# Nanobody mutations against a MORN repeat protein

The target is a MORN repeat variant from Streptomyces.

Target sequence: MTSPKRIDIDDPEVDMDGGGNLSYKGEPFTGEVAEYAGDSLISLDEYADGVLHGKSQEWHLNGTLSSAGRAKHGHPVGTWKQWHPNGSIASERVFAAAGRTMLSDRAWDENGNLTREWQRNTD

Starting nanobody, numbered sequentially along the chain: EVQLVESGGGLVQPGRSLTLSCAASGSTVSLKKMGWYRQAPGKQRELVAAIAIRTTDYADSVKGRFTISRDNAKNSIYLQMNSLRPEDTALYYCARLIFPSGAFAYWGQGTQVTVSS

Structure prediction before any mutation:
Amino acid sequence: MTSPKRIDIDDPEVDMDGGGNLSYKGEPFTGEVAEYAGDSLISLDEYADGVLHGKSQEWHLNGTLSSAGRAKHGHPVGTWKQWHPNGSIASERVFAAAGRTMLSDRAWDENGNLTREWQRNTD
Amino acid sequence: EVQLVESGGGLVQPGRSLTLSCAASGSTVSLKKMGWYRQAPGKQRELVAAIAIRTTDYADSVKGRFTISRDNAKNSIYLQMNSLRPEDTALYYCARLIFPSGAFAYWGQGTQVTVSS
């Protein structure tokens, strides 16, 4: 078993075009792409053949998870969650398996009060 | 949650210039996938300019007139708008693009630009 290759998005050999295609040393990258604020990991995304594919995670500076979800071929799929710095849920968005359609969207304030709610009508 | 606050809009005569600013605050946000969008009355929101790690992209209608830039120290991006035309009248939004398609992004509240002929 091998660990996925991880690169820093600020590495001078990393480039990203306007379509979000990521290359490392001129080649489409497969592996994990990390971003740091100082020594703190703030983002970790999985790429396949230069395209966001797999897990996508972000953290608040205090080290708690701020966002998590999955991508497929450059599109969000499934459930995407975001959290307030205090660890309470901030939002939950659900995307169709094809990744082009949001099926629902809910948001909460830091006290757990629902502040936004929407759901696509099912055909 | 990420907060994006646009400023710098206003009423200007054709041919004049404006600079829009977008400050990111709240949680940590990568500025490496950011964009400016606009929406005119009765029209769909459209991309104006995007900035990635080393590249910028522009809508054809603004190429040569608008410039997107980034200042990481101020946690901000900017849109310099020169040679403004009445067709540029719109509500301008800053966005942090999780996906370049715009399928999922954090949006600001918008700043109005009005170019009166």

All structures and effects on binding described here are computed predictions, not laboratory measurements.

## Round 1: F104E

The binder's F104, in CDR3, rests against target P76, W80, R93 and F95. What happens with glutamate there?

Predicted binding is about the same, and the start remains the incumbent. E104 forms a salt bridge with target R93, which may offset the lost packing.

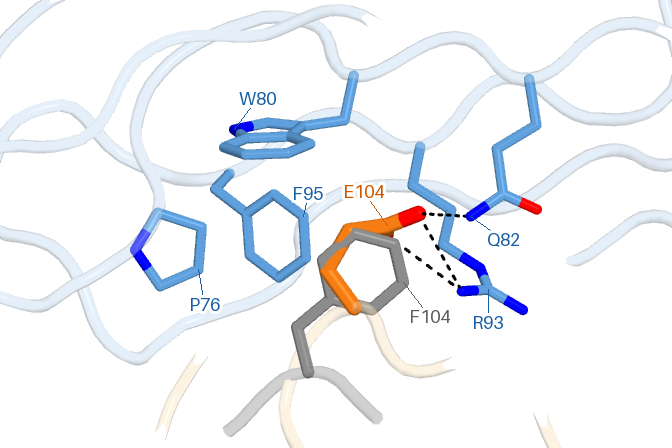
F104E, with the old side chain gray, the new one orange, and target P76, W80, R93 and F95 blue. Each close-up shows one of several predicted models, with close polar atoms joined by dashes; some don't hold up in repeat predictions, and the text doesn't count them.

## Round 2: S30L

In CDR1, S30 hydrogen-bonds to target E35. How does leucine compare?

It ranks worse, with no reliable model of the complex. Leucine's inability to make that hydrogen bond may be the reason.

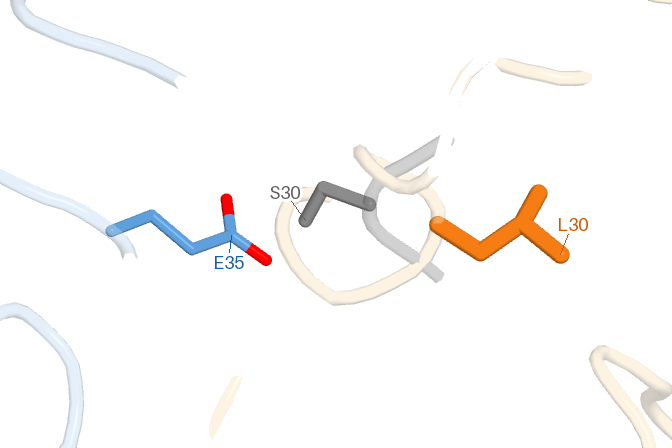
S30L beside target E35.

## Round 3: S30D + I53M + F99I + Y106M

The binder's S30 bonds to target E35, I53 touches target I9 and M16, F99 fills a target pocket around L52 and W80, and Y106 bonds to target Q82. What if all four change?

The set is predicted to impair binding. The binder's placement becomes uncertain, and no single mutation can be blamed.

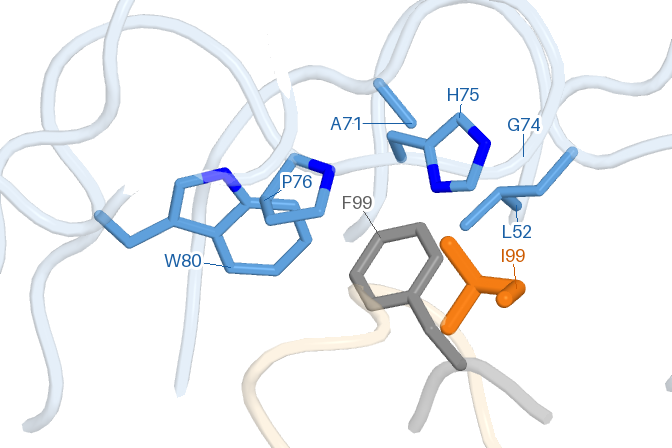
F99I among target L52, A71, H75, P76 and W80.

## Round 4: R54Y

R54, in CDR2, forms a salt bridge with target D15 and hydrogen-bonds to the backbone of target V14. What does tyrosine do here?

Predicted binding is weaker, and no dependable pose emerges. Losing the positive charge beside an aspartate is the likely cost.

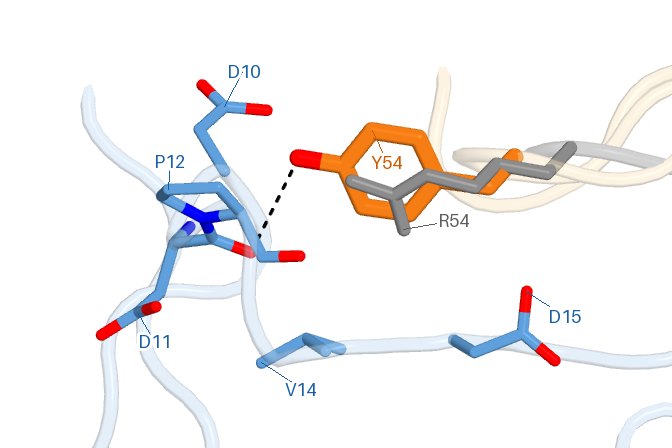
R54Y near target P12, V14 and D15.

## Round 5: F99L

CDR3's F99 nestles among target L52, A71, G74, H75, P76 and W80. How does leucine fare?

F99L is predicted to destabilize the complex, leaving its geometry unresolved. Leucine is hydrophobic too, but probably cannot fill the pocket as a flat ring does.

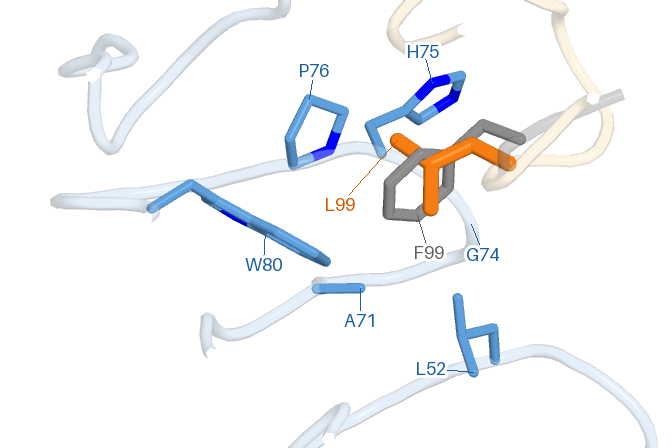
F99L among target L52, A71, P76 and W80.

## Round 6: Y106S

Y106, in CDR3, lies against target Q82 and hydrogen-bonds to it. What follows from a change to serine?

The variant ranks worse and cannot be placed with confidence. Serine keeps a hydroxyl but presumably lacks the reach.

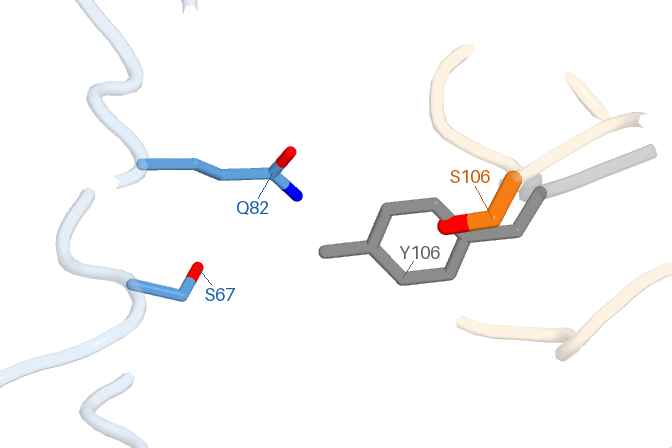
Y106S with target S67 and Q82.

## Round 7: P100A

CDR3's P100 touches target G19. What is the effect of alanine?

Predicted binding is essentially unchanged, so the incumbent stays. A100 still touches target G19, suggesting that the proline ring is dispensable.

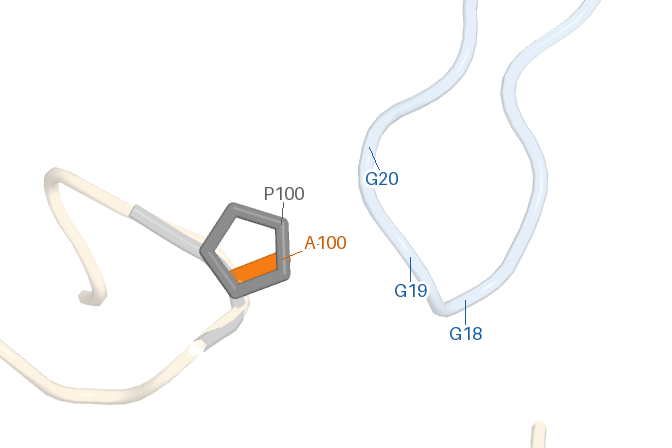
P100A beside target G18, G19 and G20.

## Round 8: R54F

The binder's R54 engages target V14 and D15. How does phenylalanine do in its place?

The modelled interaction gets weaker, with no trustworthy pose. Like tyrosine, phenylalanine offers no charge to pair with target D15, which probably explains both results.

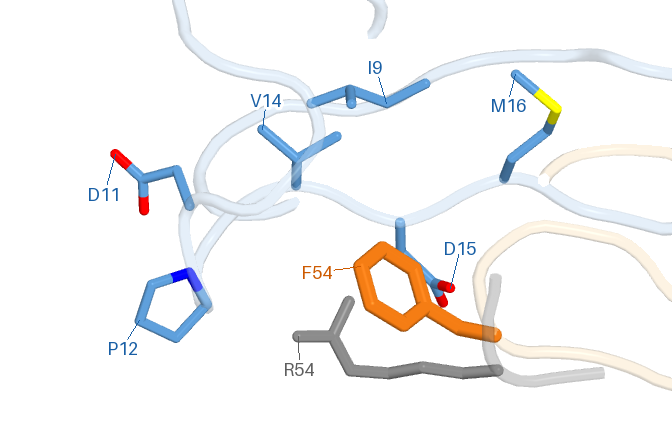
R54F laid onto the earlier design's pose, near target V14, D15 and M16.

## Round 9: A52I

A52, in CDR2, contacts target M16. What does a bulkier isoleucine do?

Predicted binding is far stronger, and this variant becomes the incumbent. I52 also contacts target M16, plausibly fitting that hydrophobic side chain more snugly. Elsewhere, binder S27 gains a hydrogen bond to target H60, and binder P100 reaches target G20.

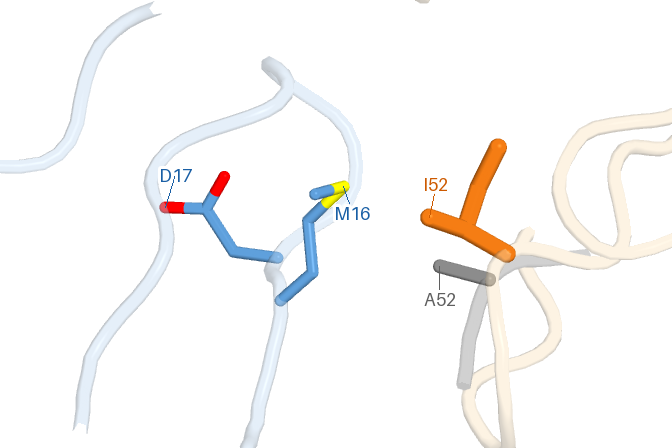
A52I beside target M16 and D17.

## Round 10: K33Y + I53G + T55S + F104I

CDR1's K33 grazes target M16 and Y47. In CDR2, I53 covers target I9 and M16, and T55 bonds to the latter's backbone. Binder F104 lies on the target patch around W80 and R93. How does replacing all four turn out?

The design ranks far worse. Y33 hydrogen-bonds to target D45 and Y47, and S55 keeps the backbone bond, but G53 and I104 hardly reach the target, and binder K32 leaves target I9 and D10. These losses likely outweigh the new polar contacts, though no mutation is isolated.

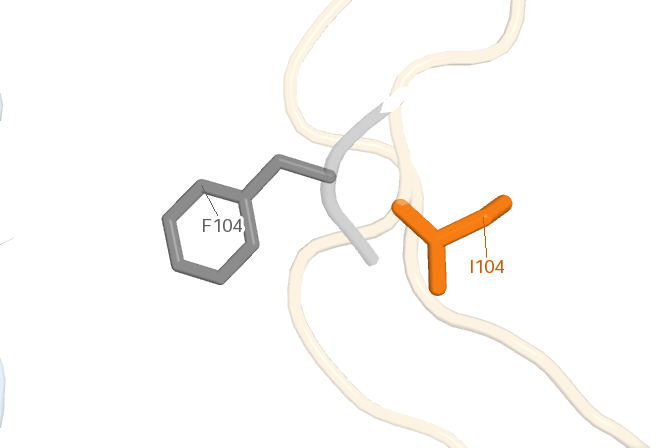
F104I, with the old binder laid onto the new pose.

## Round 11: F99Y

The binder's F99 occupies the pocket lined by target L52, A71 and W80. What does adding a hydroxyl do?

It is predicted to impair binding severely. Y99 retains only target P76, and binder S27 and R54 lose their hydrogen bond to target H60 and salt bridge to target D15, respectively. The pocket apparently cannot accommodate a polar tip.

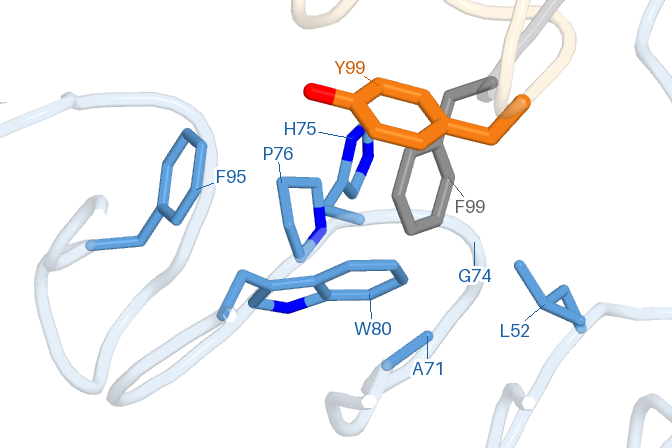
F99Y with target L52, A71, P76 and W80.

## Round 12: F104A

The binder's F104 spans target P76, W80, R93 and F95. What if it becomes alanine?

Predicted binding is far weaker, and the arrangement of the complex is uncertain. A methyl group probably supplies neither the ring's packing nor the compensating salt bridge of glutamate.

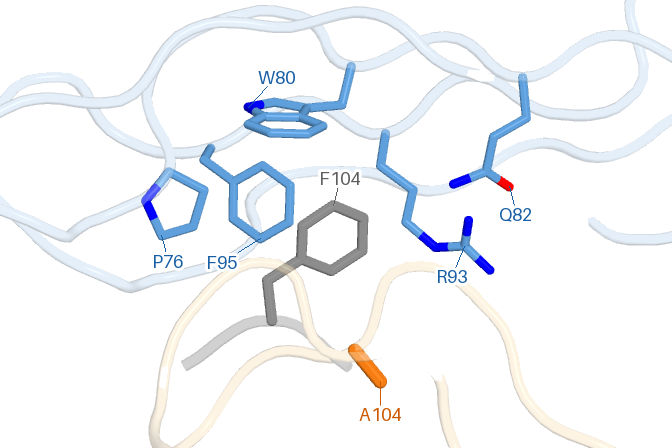
F104A facing target P76, W80, R93 and F95.

## Round 13: K32R

CDR1's K32 leans on target I9 and E35 and forms a salt bridge with target D10. How does arginine compare?

It ranks worse. R32 keeps those contacts and adds a salt bridge to target E35, while binder P100 loses target G19. The contacts do not clearly explain the result.

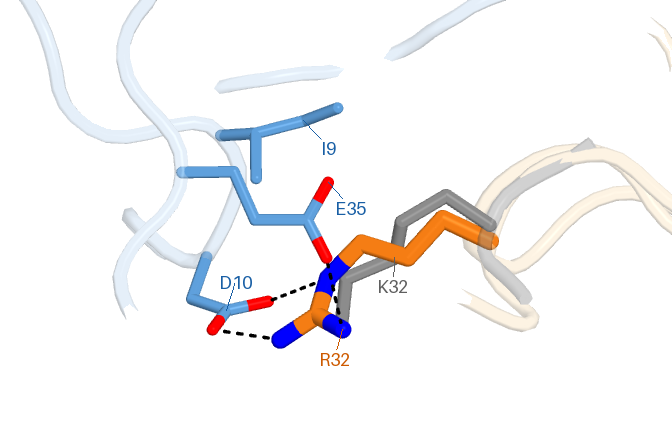
K32R with target I9, D10 and E35.

## Round 14: P100V

The binder's P100 now sits against target G19 and G20. What does valine bring?

The modelled interaction gets stronger, and P100V joins A52I in the incumbent. V100 touches the same glycines, and binder A103 regains contact with target P76. Valine may free the loop from proline's constraint while providing bulk that alanine lacks.

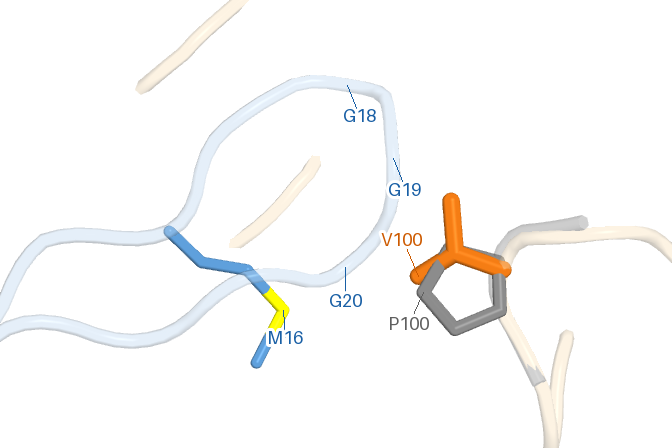
P100V near target M16, G19 and G20.

## Round 15: V29Y + S30K + T55I + Y106N

Binder S30 bonds to target E35, while binder V29, T55 and Y106 only brush target I42, M16 and Q82, respectively. What do these four mutations do together?

They are predicted to destabilize the complex. Yet Y29 hydrogen-bonds to target S66, K30 pairs with target D10, I55 touches target D17, and N106 remains marginal. These contacts leave the decline unexplained.

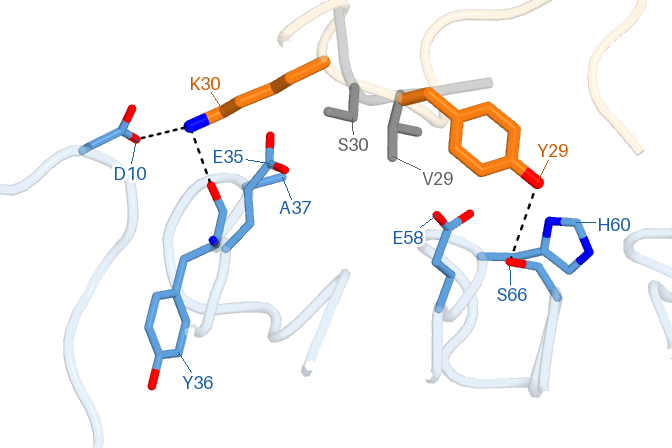
S30K and V29Y with target D10, E35, Y36 and S66.

## Round 16: R54S

The binder's R54 still bonds to the backbone of target V14 and pairs with target D15. How does a small polar residue fare?

Predicted binding is weaker. S54 scarcely reaches target D15. With the aromatic variants, this suggests that the site needs arginine's charge and length.

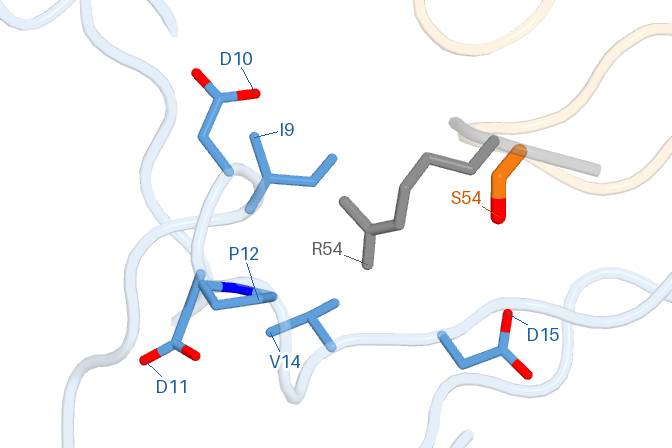
R54S near target V14 and D15.

## Round 17: V29L + I53L + D57T + F104L

Binder V29 grazes target I42, I53 contacts target I9 and M16, CDR2's D57 has no steady partner, and F104 touches target W80, R93 and F95. What is the combined effect?

The set is predicted to improve binding, and all four mutations enter the incumbent. L53 adds target D15, L104 keeps target W80 and R93, T57 skims target G18, and L29 makes no lasting contact. Closer CDR2 packing may contribute, but the credit cannot be assigned.

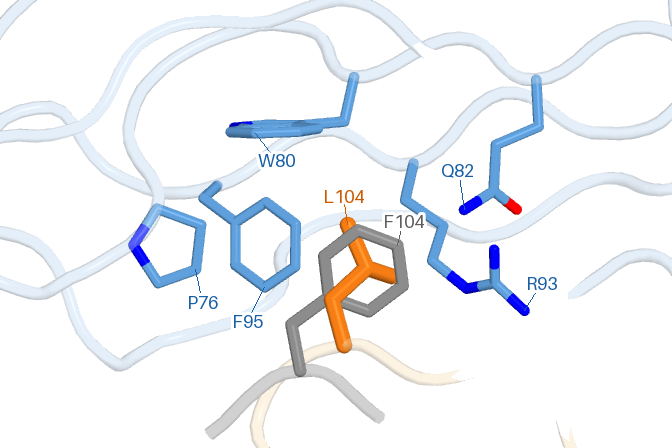
F104L with target W80, R93 and F95.

## Round 18: A103V

CDR3's A103 touches target P76. What changes with valine?

The design ranks about level, and alanine is retained. V103 meets the same proline, so the extra bulk seems to add little.

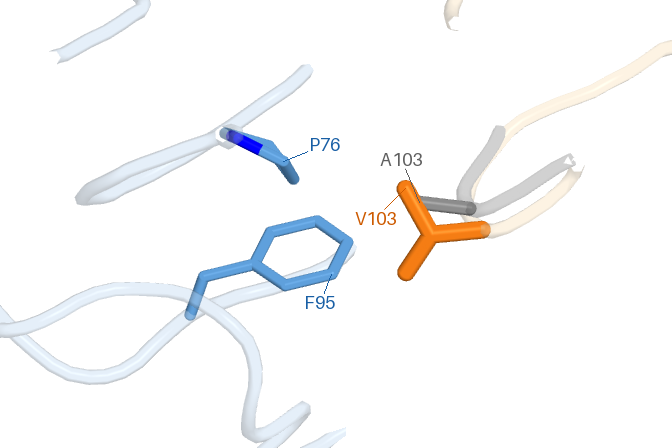
A103V near target P76 and F95.

## Round 19: T28H + K32R + I98S + Y106L

In CDR1, T28 rests on target W59, H60 and L61, and K32 pairs with target D10 and E35. In CDR3, I98 contacts target W80 and Y106 contacts target Q82. How does this combination fare?

The modelled interaction gets weaker. The pose shifts: H28 meets target A37 and L61, R32 keeps both salt bridges, and S98 and L106 lose steady contact. Reduced CDR3 packing may matter, though K32R also ranks worse alone.

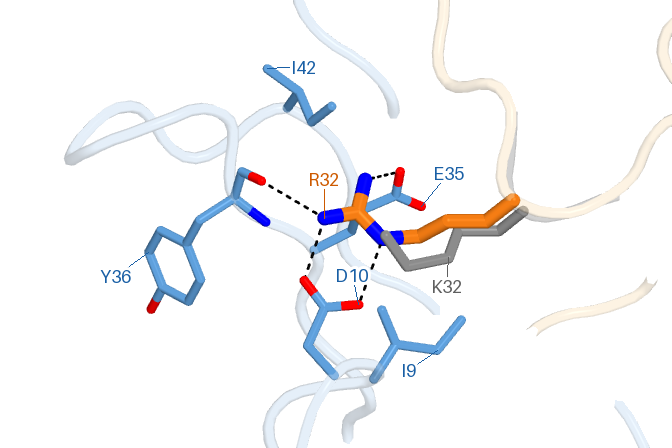
K32R with target I9, D10, E35 and Y36.

## What the predictions favor

The best design carries V29L + A52I + I53L + D57T + P100V + F104L. It ranks far better than the start, and its interface is modelled with confidence.

Final sequence: EVQLVESGGGLVQPGRSLTLSCAASGSTLSLKKMGWYRQAPGKQRELVAAIILRTTTYADSVKGRFTISRDNAKNSIYLQMNSLRPEDTALYYCARLIFVSGALAYWGQGTQVTVSS

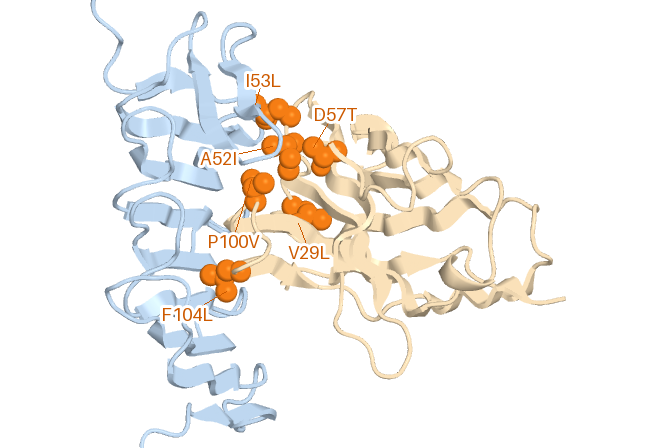
The final complex, with the target pale blue, the binder pale orange and side chains that differ from the start as orange spheres.

In CDR3, the predictions favor phenylalanine at 99 for the target's L52 and W80 pocket, and valine at 100 against target G19 and G20. Position 104 appears to need a side chain that engages target R93, through packing or charge. In CDR2, they favor isoleucine at 52, the clearest single gain, and a hydrophobic neighbor at 53, both on target M16.

Polar contacts complete the modelled interface. Binder K32 pairs with target D10 and E35, binder R54 with target D15, and the unvaried binder R96 with target E58. Serine at 30 suits target E35, and tyrosine at 106 reaches target Q82.

The predictions disfavor leucine or tyrosine at 99, alanine at 104, uncharged residues at 54, leucine at 30, serine at 106, and even the conservative change to arginine at 32.